# Two helices against an ESAT-6-like protein: a design walk, mutation by mutation

Target, an ESAT-6-like protein from Lachnospiraceae (possibly one domain of it): MDGNILVTPGELTKNAAEFTSAGNNMYQIANNMLQTAQSLSGIWSGEAANTYMNNFKRFQGSFDKLKRIIDKHSEALTELANLYQQAEQQNVEAASDFRNVLE

Starting binder, an 85-residue minibinder: HILEKFDIVYAMAEELIEETEAALAEAERLREEHGSPEVDEIIALLKKELDLLKRFADTVQYKRDLKQRILDEESSERRRGRRRR

Computed backbone of the complex, before any changes:
Amino acid sequence: MDGNILVTPGELTKNAAEFTSAGNNMYQIANNMLQTAQSLSGIWSGEAANTYMNNFKRFQGSFDKLKRIIDKHSEALTELANLYQQAEQQNVEAASDFRNVLE
Amino acid sequence: HILEKFDIVYAMAEELIEETEAALAEAERLREEHGSPEVDEIIALLKKELDLLKRFADTVQYKRDLKQRILDEESSERRRGRRRR
Repeated sequence: MDGNILVTPGELTKNAAEFTSAGNNMYQIANNMLQTAQSLSGIWSGEAANTYMNNFKRFQGSFDKLKRIIDKHSEALTELANLYQQAEQQNVEAASDFRNVLE
Repeated sequence: HILEKFDIVYAMAEELIEETEAALAEAERLREEHGSPEVDEIIALLKKELDLLKRFADTVQYKRDLKQRILDEESSERRRGRRRR
């Protein structure tokens, strides 16, 4: 039980990297969709084209919100990992000093 | 002191859990409004993060409790050493 529930700072940092990678991928996808929409603007018209452009604009807004969430979570996970590592290092140092004082 | 640092880490993990739950609810709402594979991927990552953070909070509490027991045992050894005179 105990060994199966232990999470390390490395796992937090790895998850933060996964969020960063996903955010970059989403950014690239959004740019490709924008370029596609721009390339079609002079060729594609009518009700279907207007509906696509309106849906794209709403999607882009929602996507920007999610990108900000991803970036905040990546930063928070990294900070949490750093704080935990500092606490672990202090725990090791205190235990070592305590043993030296006793023997 | 050292137990205080573990308590701070635990409190931060619990706060981040709450923020992740709120973010997941927002992402689910956005999926309903503007469903897409990209939003689905973010929802999956937030669910993975929530599980990881809950297990991390348990890890931190376990290590804090372990450190407390070590400190208590060392205090007991000190008292036994004094009585040996």

Proteins of this family are typically small helical hairpins. The site here is mostly helix, plus a loop at the target's Ile5, Leu6 and Val7. It mixes greasy residues (Phe19, Ile69, Leu80, Tyr84) with charged ones (Glu18, Arg58, Lys65, Lys72, Glu88).

The binder lays two helices on it, joined by a loop around His34. Helix 1 runs from the target's Asn91 end towards Phe59; helix 2 runs back past Phe19 to Val7 and Tyr84.

Everything below, structures and outcomes alike, was computed, not measured. Each trial starts from the current lead, the best design so far.

## Trial 1: valine in place of Ile2, phenylalanine in place of His34, leucine in place of Phe56

In the starting binder, Ile2 rests on the target's Gln90 and Asn91, His34 on Phe59, and Phe56 on Val7, Leu12, Leu80 and Tyr84. What would you expect the three mutations together to do to the predicted strength of binding?

Result: Probably strengthen it, by prediction. All three become part of the current lead. The new side chains keep the same target neighbors. One plausible gain is Phe34, a greasier partner for the target's Phe59 than histidine, but the trial can't separate the three.

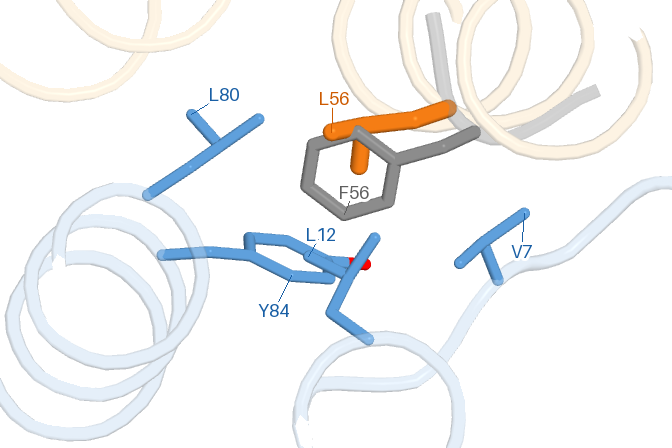
Leucine (orange) in place of the binder's Phe56 (gray), with the target's Val7, Leu12, Leu80 and Tyr84 in blue. Each close-up shows one of several predicted models, with close polar atoms joined by dashes; the discussion ignores those that don't recur across predictions.

## Trial 2: arginine in place of Glu26, serine in place of Glu33, glycine in place of Leu46

The binder's Glu26 and Glu33 form salt bridges with the target's Lys65 and Arg58, while Leu46 sits against Phe19. Is the triple variant worth synthesizing if the goal is a tighter predicted fit?

Result: No, it is predicted to bind worse, and the current lead stands. Arg26 now lies near Lys65, positive beside positive, Ser33 touches Phe59, and Gly46 hardly reaches Phe19. Lost charge pairing and lost greasy surface may both contribute.

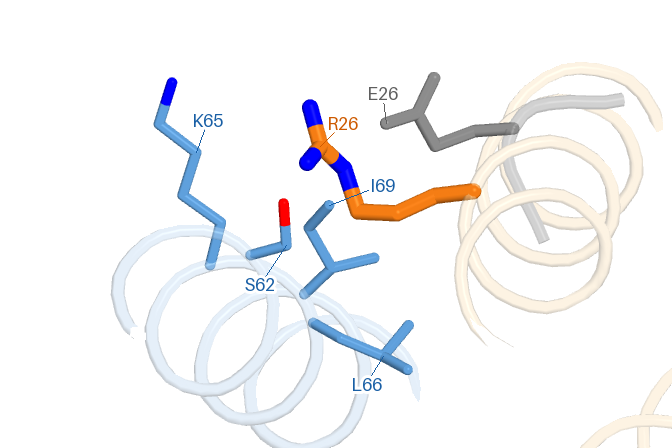
Arginine in place of the binder's Glu26, with the target's Ser62, Lys65, Leu66 and Ile69.

## Trial 3: alanine in place of Val9, valine in place of Leu46

On helix 1, Val9 touches the target's Leu80, Leu83 and Tyr84; on helix 2, Leu46 covers Phe19. In which direction does trimming both push predicted binding?

Result: Downward, by prediction, so neither mutation is kept. Ala9 holds on to Leu83 alone, and Val46 has no steady target contact. The likely reason is size: both replacements are smaller and cover less of the greasy surface.

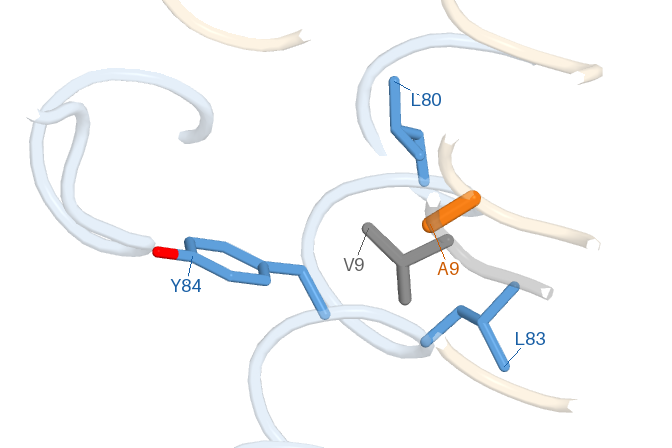
Alanine in place of the binder's Val9, with the target's Leu80, Leu83 and Tyr84.

## Trial 4: arginine in place of Lys67

Lys67, on helix 2, hydrogen-bonds to the target's Asn91. Does this single mutation tend to improve or spoil predicted binding?

Result: It is predicted to improve it, and Arg67 joins the current lead. Arginine bonds to both the side chain and the backbone of Asn91. Its larger polar group, able to make several hydrogen bonds at once, probably explains the gain.

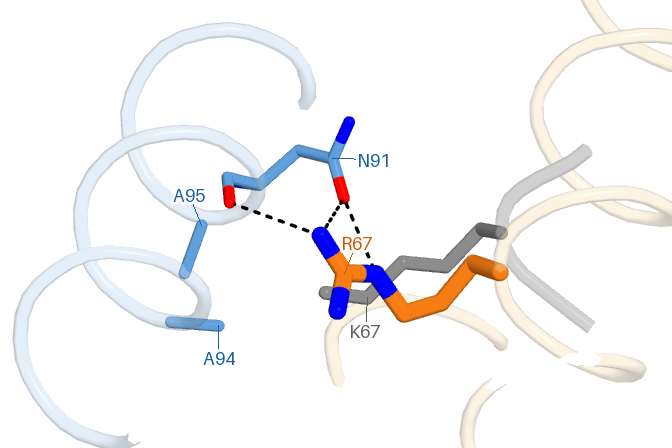
Arginine in place of the binder's Lys67, with the target's Asn91, Ala94 and Ala95.

## Trial 5: glutamate in place of Lys5, lysine in place of Glu33

Lys5 lies on the target's Ala87 and Gln90. Glu33 makes only slight contact with Arg58 in the current lead. What would you expect these two charge reversals to do to predicted binding?

Result: Probably weaken it, by prediction; the current lead is unchanged. Glu5 keeps both neighbors, and Lys33 only grazes Ser62. Placing a positive charge in the neighborhood of the target's Arg58 may be unhelpful, but the contacts don't settle which mutation matters.

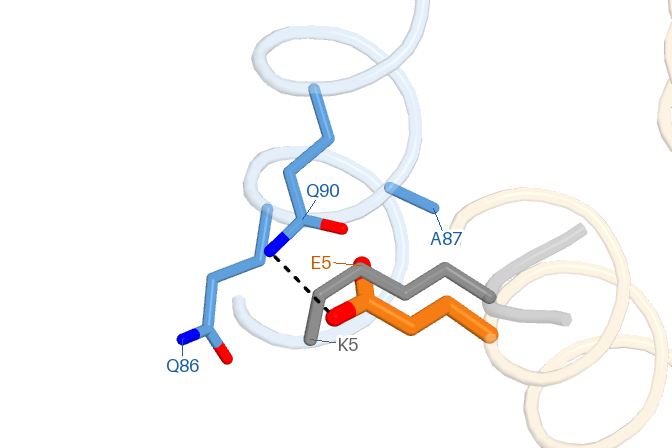
Glutamate in place of the binder's Lys5, with the target's Gln86, Ala87 and Gln90.

## Trial 6: threonine in place of Val9, isoleucine in place of Leu30

Val9 touches the target's Leu83 and Tyr84, and Leu30 sits on Ser62 and Leu66. Is this double variant worth synthesizing if the goal is stronger predicted binding?

Result: Yes, it is likely worth it on the prediction, and both mutations are carried forward. Thr9 keeps Tyr84 but lets go of Leu83, while Ile30 keeps both its neighbors. Nothing in these contacts explains the predicted gain.

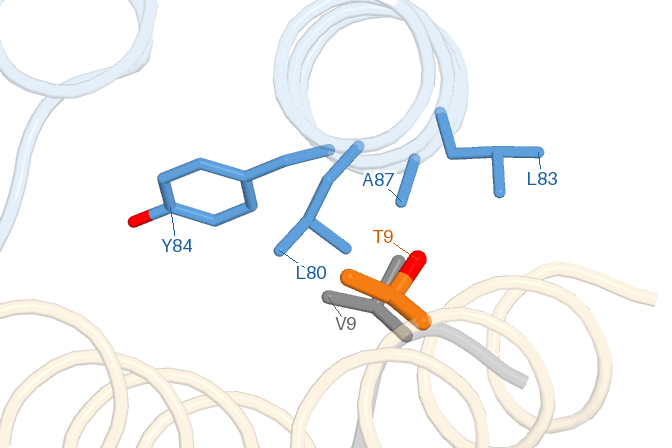
Threonine in place of the binder's Val9, with the target's Leu80, Leu83, Tyr84 and Ala87.

## Trial 7: arginine in place of Leu52, alanine in place of Leu53, arginine in place of Lys63

Leu52 nestles among the target's Val7, Glu11, Leu12 and Asn15. Leu53 skims Leu77 and Leu80. Lys63 pairs with Glu88 and hydrogen-bonds to Tyr84. In which direction does the trio push predicted binding?

Result: Sharply downward, by prediction, and the current lead stays. The binder settles in a different pose, with Arg52 pairing with Glu18 and Arg63 bonding to Tyr84 and the backbone of Ile5. A charged side chain probably suits the greasy side of Leu52's surroundings poorly, though three mutations share the result.

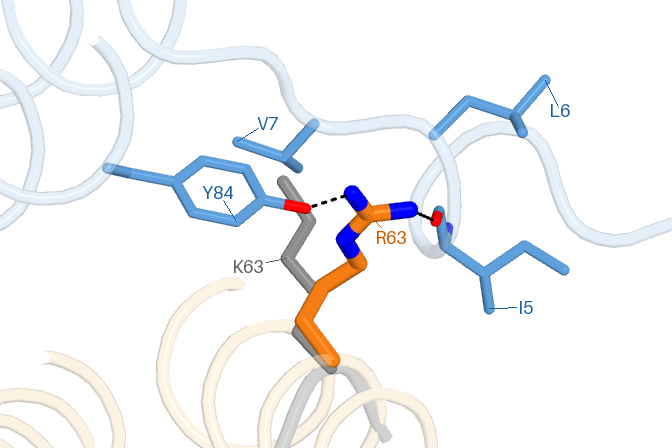
Arginine in place of the binder's Lys63, the old binder laid onto the new pose, with the target's Ile5, Leu6, Val7 and Tyr84.

## Trial 8: phenylalanine in place of Leu16

Leu16, midway along helix 1, sits on the target's Ala76. Would the larger phenylalanine improve or spoil predicted binding?

Result: It is predicted to spoil it badly; leucine stays. Phe16 actually touches more, reaching His73, Ala76 and Leu77. Elsewhere, though, the binder's Glu33 loses its salt bridge with Arg58, and Glu49 loses its packing on His73. The ring may simply be too big here.

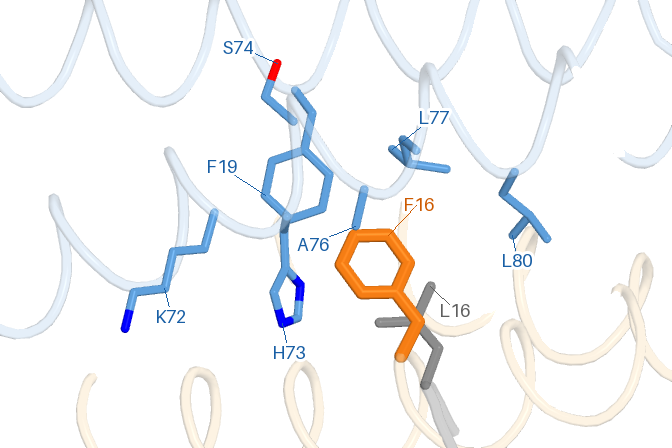
Phenylalanine in place of the binder's Leu16, with the target's Phe19, Lys72, His73, Ser74, Ala76, Leu77 and Leu80.

## Trial 9: tyrosine in place of Glu19, tyrosine in place of Glu41, valine in place of Leu56

Glu19 forms a salt bridge with the target's Lys72, Glu41 lies close to Ala22, and Leu56 fills the space between Val7, Leu12, Leu80 and Tyr84. What would you expect all three changes to do to predicted binding?

Result: Probably weaken it greatly, by prediction, so none is kept. Tyr19 rests on Lys72 and His73 without the charge pair, Tyr41 packs against Ala22, and Val56 no longer reaches Leu80 or Tyr84. The lost salt bridge and the smaller side chain at 56 are both candidates.

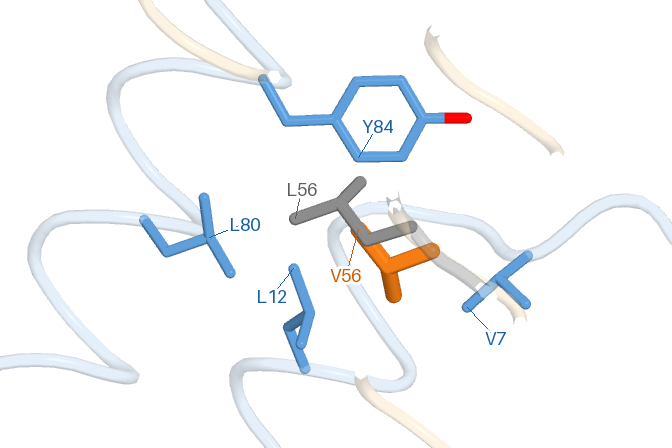
Valine in place of the binder's Leu56, with the target's Val7, Leu12, Leu80 and Tyr84.

## Trial 10: alanine in place of Leu46

Leu46 covers the target's Phe19 and Ile69. Here it is changed alone. Is the variant worth synthesizing if stronger predicted binding is the goal?

Result: No, it is predicted to bind far worse, and Leu46 remains in the current lead. Ala46 still meets Phe19 but not Ile69. The short side chain likely leaves greasy surface uncovered.

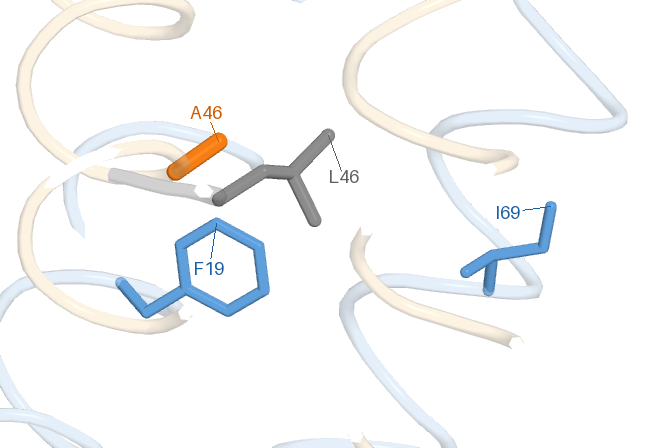
Alanine in place of the binder's Leu46, with the target's Phe19 and Ile69.

## Trial 11: methionine in place of Glu26, asparagine in place of Lys48

Glu26 lies against the target's Ile69, and Lys48 forms a salt bridge with Glu18. In which direction does this pair push predicted binding?

Result: Steeply downward, by prediction; the current lead holds. Met26 keeps Ile69, but Asn48 has no charge to offer Glu18 and only brushes Asn15. The binder's Glu19 also loses its salt bridge with Lys72. Lost charge pairing is a reasonable suspect.

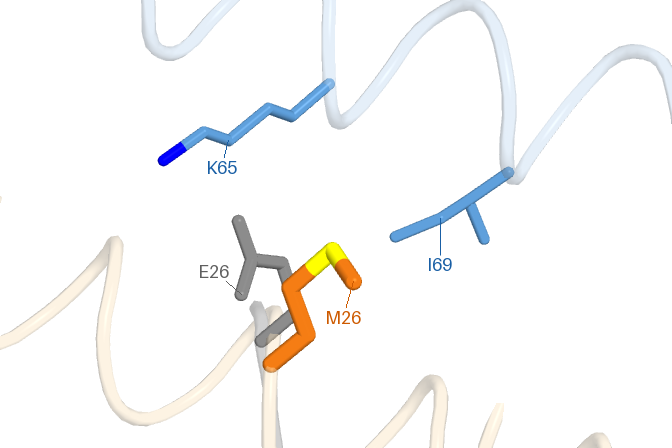
Methionine in place of the binder's Glu26, with the target's Lys65 and Ile69.

## Trial 12: aspartate in place of Glu26, methionine in place of Ile42

Glu26 again starts on the target's Ile69. Ile42, on helix 2, packs among Met26, Leu66 and Ile70. Do these two mutations tend to improve or spoil predicted binding?

Result: They are predicted to spoil it badly, and neither is kept. Asp26 gains a salt bridge with Lys65 but leaves Ile69, and Met42 swaps Leu66 for Phe19 and Ala22. Those look like fair trades, so the local contacts don't account for the size of the drop.

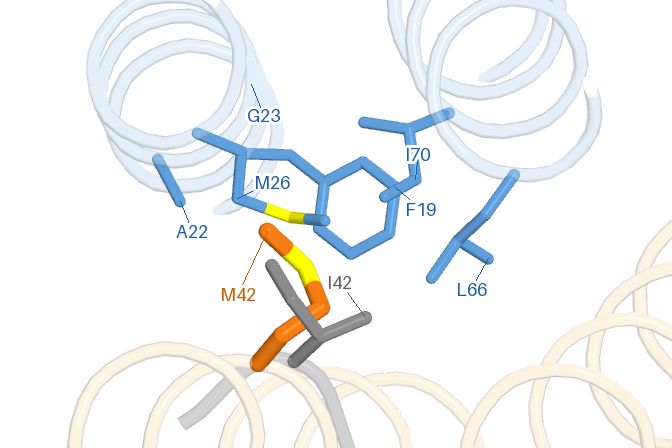
Methionine in place of the binder's Ile42, with the target's Phe19, Ala22, Gly23, Met26, Leu66 and Ile70.

## Trial 13: tyrosine in place of Leu53, methionine in place of Tyr62

Leu53 makes marginal contact with the target's Leu77 and Leu80, as Tyr62 does with Leu6. What would you expect the double mutation to do to predicted binding?

Result: Probably weaken it a great deal, by prediction; the current lead stays. Both new side chains touch their neighbors more fully, yet the binder's Lys63 loses its hydrogen bond to Tyr84 and Glu49 its packing on His73. Tyrosine's bulk at 53 may disturb the fit.

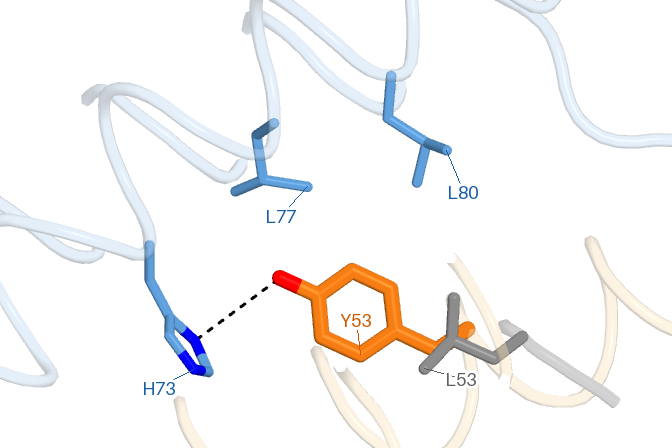
Tyrosine in place of the binder's Leu53, with the target's His73, Leu77 and Leu80.

## Trial 14: leucine in place of Val2, proline in place of Glu49

Val2 sits on the target's Gln90 and Asn91. Glu49, mid-helix, packs on Phe19, His73 and Leu77 and hydrogen-bonds to His73. Is this variant worth synthesizing in pursuit of stronger predicted binding?

Result: No, it is predicted to bind far worse, and both mutations are dropped. Leu2 keeps its neighbors, while Pro49 keeps only Phe19. Proline fits poorly inside a helix and can't replace glutamate's hydrogen bond, which makes it the likelier culprit.

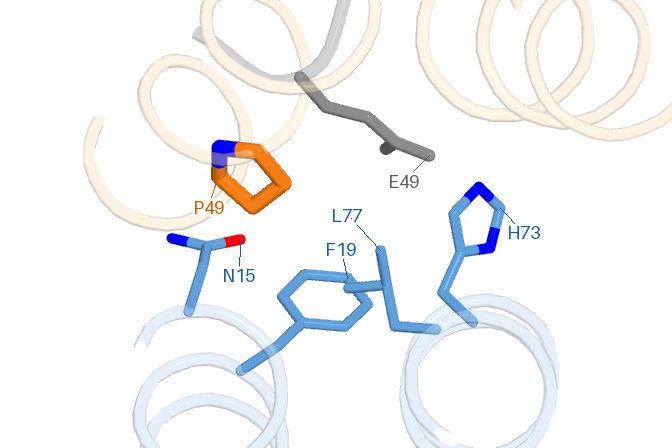
Proline in place of the binder's Glu49, with the target's Asn15, Phe19, His73 and Leu77.

## Trial 15: methionine in place of Glu26, glutamine in place of Arg67

Glu26 packs on the target's Ile69, and Arg67 holds Asn91 by side chain and backbone. In which direction do these mutations push predicted binding?

Result: Strongly downward, by prediction, leaving the current lead as it was. Met26 covers Lys65 and Ile69, but Gln67 barely meets Asn91. The shorter, uncharged glutamine probably gives up the hydrogen bonds arginine made.

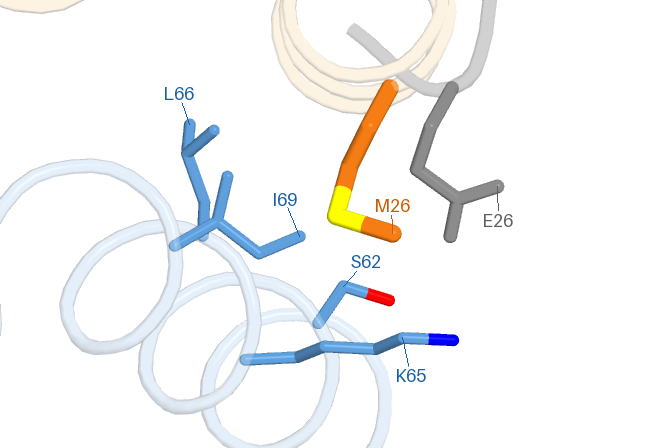
Methionine in place of the binder's Glu26, with the target's Ser62, Lys65, Leu66 and Ile69.

## Trial 16: asparagine in place of Lys5, serine in place of Leu46, lysine in place of Glu74

Lys5 hydrogen-bonds to the target's Gln86 and packs on Ala87 and Gln90. Leu46 covers Phe19 and Ile69, and Glu74 touches Phe98. Would the three together improve or spoil predicted binding?

Result: They are predicted to spoil it badly, and none is adopted. Asn5 bonds to Gln90, Lys74 stays on Phe98, and Ser46 scarcely touches Phe19. A small polar side chain at 46 is a poor match for greasy neighbors, which may be much of the story.

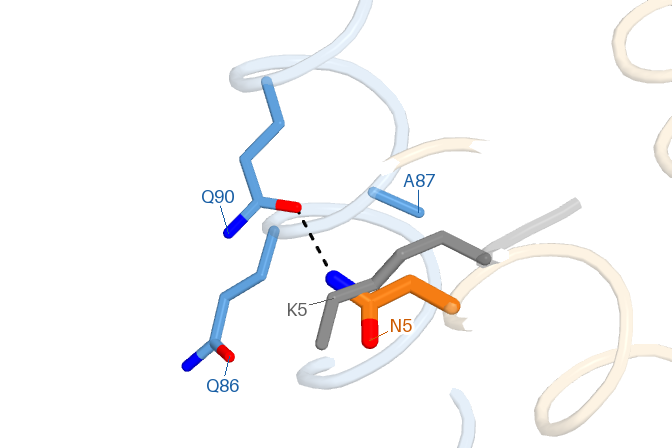
Asparagine in place of the binder's Lys5, with the target's Gln86, Ala87 and Gln90.

## Trial 17: alanine in place of Lys5, aspartate in place of Ala23, glutamine in place of Glu38

Lys5 has the contacts just described, Ala23 sits on the target's Ile69, and Glu38 on Ile29. What would you expect this trio to do to the predicted strength of binding?

Result: Probably strengthen it, by prediction, and all three enter the current lead. Ala5 keeps only Ala87, and Gln38 stays on Ile29. Asp23 keeps Ile69 and adds a salt bridge with Lys72 and a hydrogen bond to His73. That new charge pairing is the most visible gain, though not an isolated one.

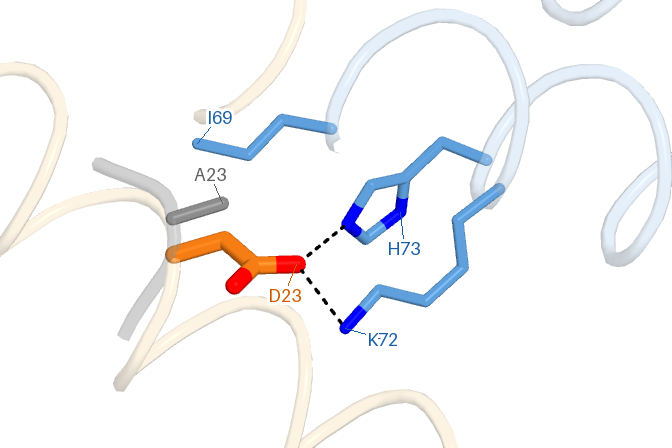
Aspartate in place of the binder's Ala23, with the target's Ile69, Lys72 and His73.

## Trial 18: glutamine in place of Thr59

Thr59 packs on the target's Leu6 and hydrogen-bonds to the backbone of Val7. Is the glutamine variant worth synthesizing if stronger predicted binding is the goal?

Result: Probably not; predicted binding is about the same, and threonine stays. Gln59 keeps both contacts and adds a hydrogen bond to Tyr84, but the binder's Leu52 loses touch with Glu11 and Leu12. The gain and the loss may roughly cancel.

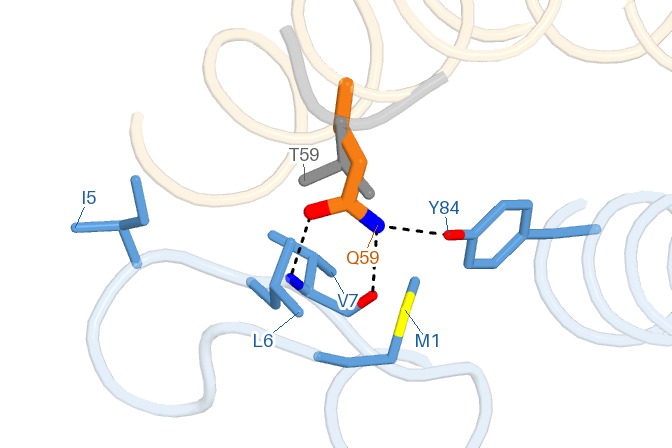
Glutamine in place of the binder's Thr59, with the target's Met1, Ile5, Leu6, Val7 and Tyr84.

## Trial 19: glutamate in place of Lys48, tyrosine in place of Leu56

Lys48 pairs with the target's Glu18, and Leu56 packs on Val7, Leu12, Leu80 and Tyr84. In which direction does this pair push predicted binding?

Result: Downward, by prediction, so the current lead is untouched. Tyr56 keeps all four neighbors and adds a hydrogen bond to the backbone of Leu80. Glu48, however, now faces Glu18, negative against negative, which is the likelier problem.

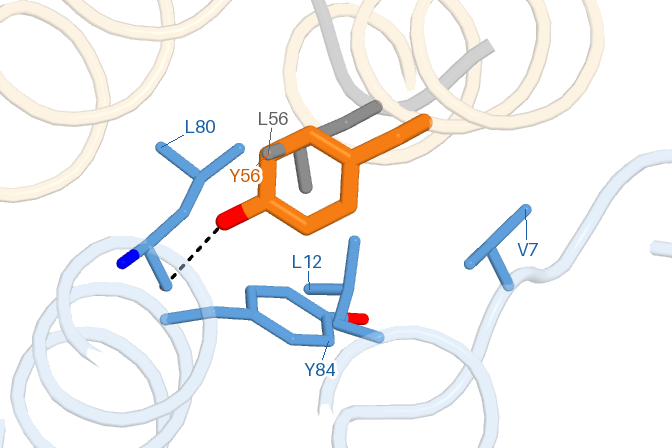
Tyrosine in place of the binder's Leu56, with the target's Val7, Leu12, Leu80 and Tyr84.

## The final design

The best design overall is the lead from Trial 17. It carries Val2, Ala5, Thr9, Asp23, Ile30, Phe34, Gln38, Leu56 and Arg67, and is predicted to bind far better than the starting binder, in a confidently modelled pose.

Final binder: HVLEAFDITYAMAEELIEETEADLAEAERIREEFGSPQVDEIIALLKKELDLLKRLADTVQYKRDLRQRILDEESSERRRGRRRR

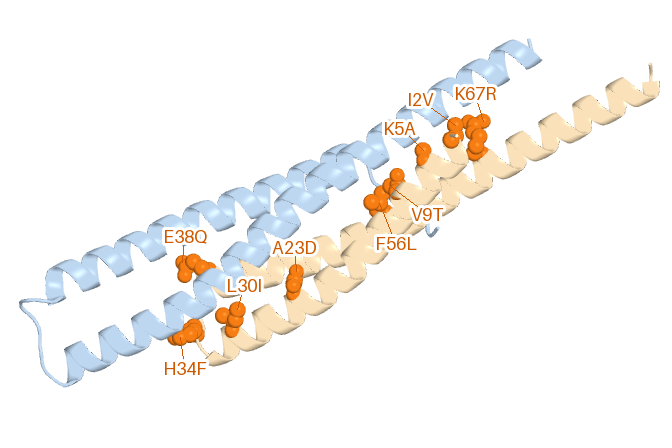
The whole final complex, target in pale blue and binder in pale orange, with the side chains that differ from the start as orange spheres.

## What this target wants from a binder

The predictions favor a greasy core on helix 2. Leucine at 46, over the target's Phe19 and Ile69, is the clearest case: alanine alone is predicted to cost a lot, and glycine, valine and serine all appear in losing combinations. Leucine also looks best at 56, where valine and tyrosine each lost in company, and at 52, where arginine did. On helix 1, the predictions favor leucine at position 16 over the larger phenylalanine.

Around that core, the predictions favor charges matched to the target's. Lysine at 48 faces Glu18, and aspartate at 23 faces Lys72. Glutamate at 26 sits near Lys65, and every replacement tried there lost, though always alongside another mutation. Arginine at 67, gripping Asn91, beat lysine in a clean comparison.

Some positions look more forgiving. Threonine and glutamine are predicted to be nearly equal at 59, and alanine at 5 and threonine at 9 both came in with winning sets.

What to avoid, on these predictions, is small or polar side chains over Phe19, like charges facing each other, and probably proline within helix 2. Extra contacts are no guarantee either: phenylalanine at 16 gained neighbors and was still predicted to fare far worse.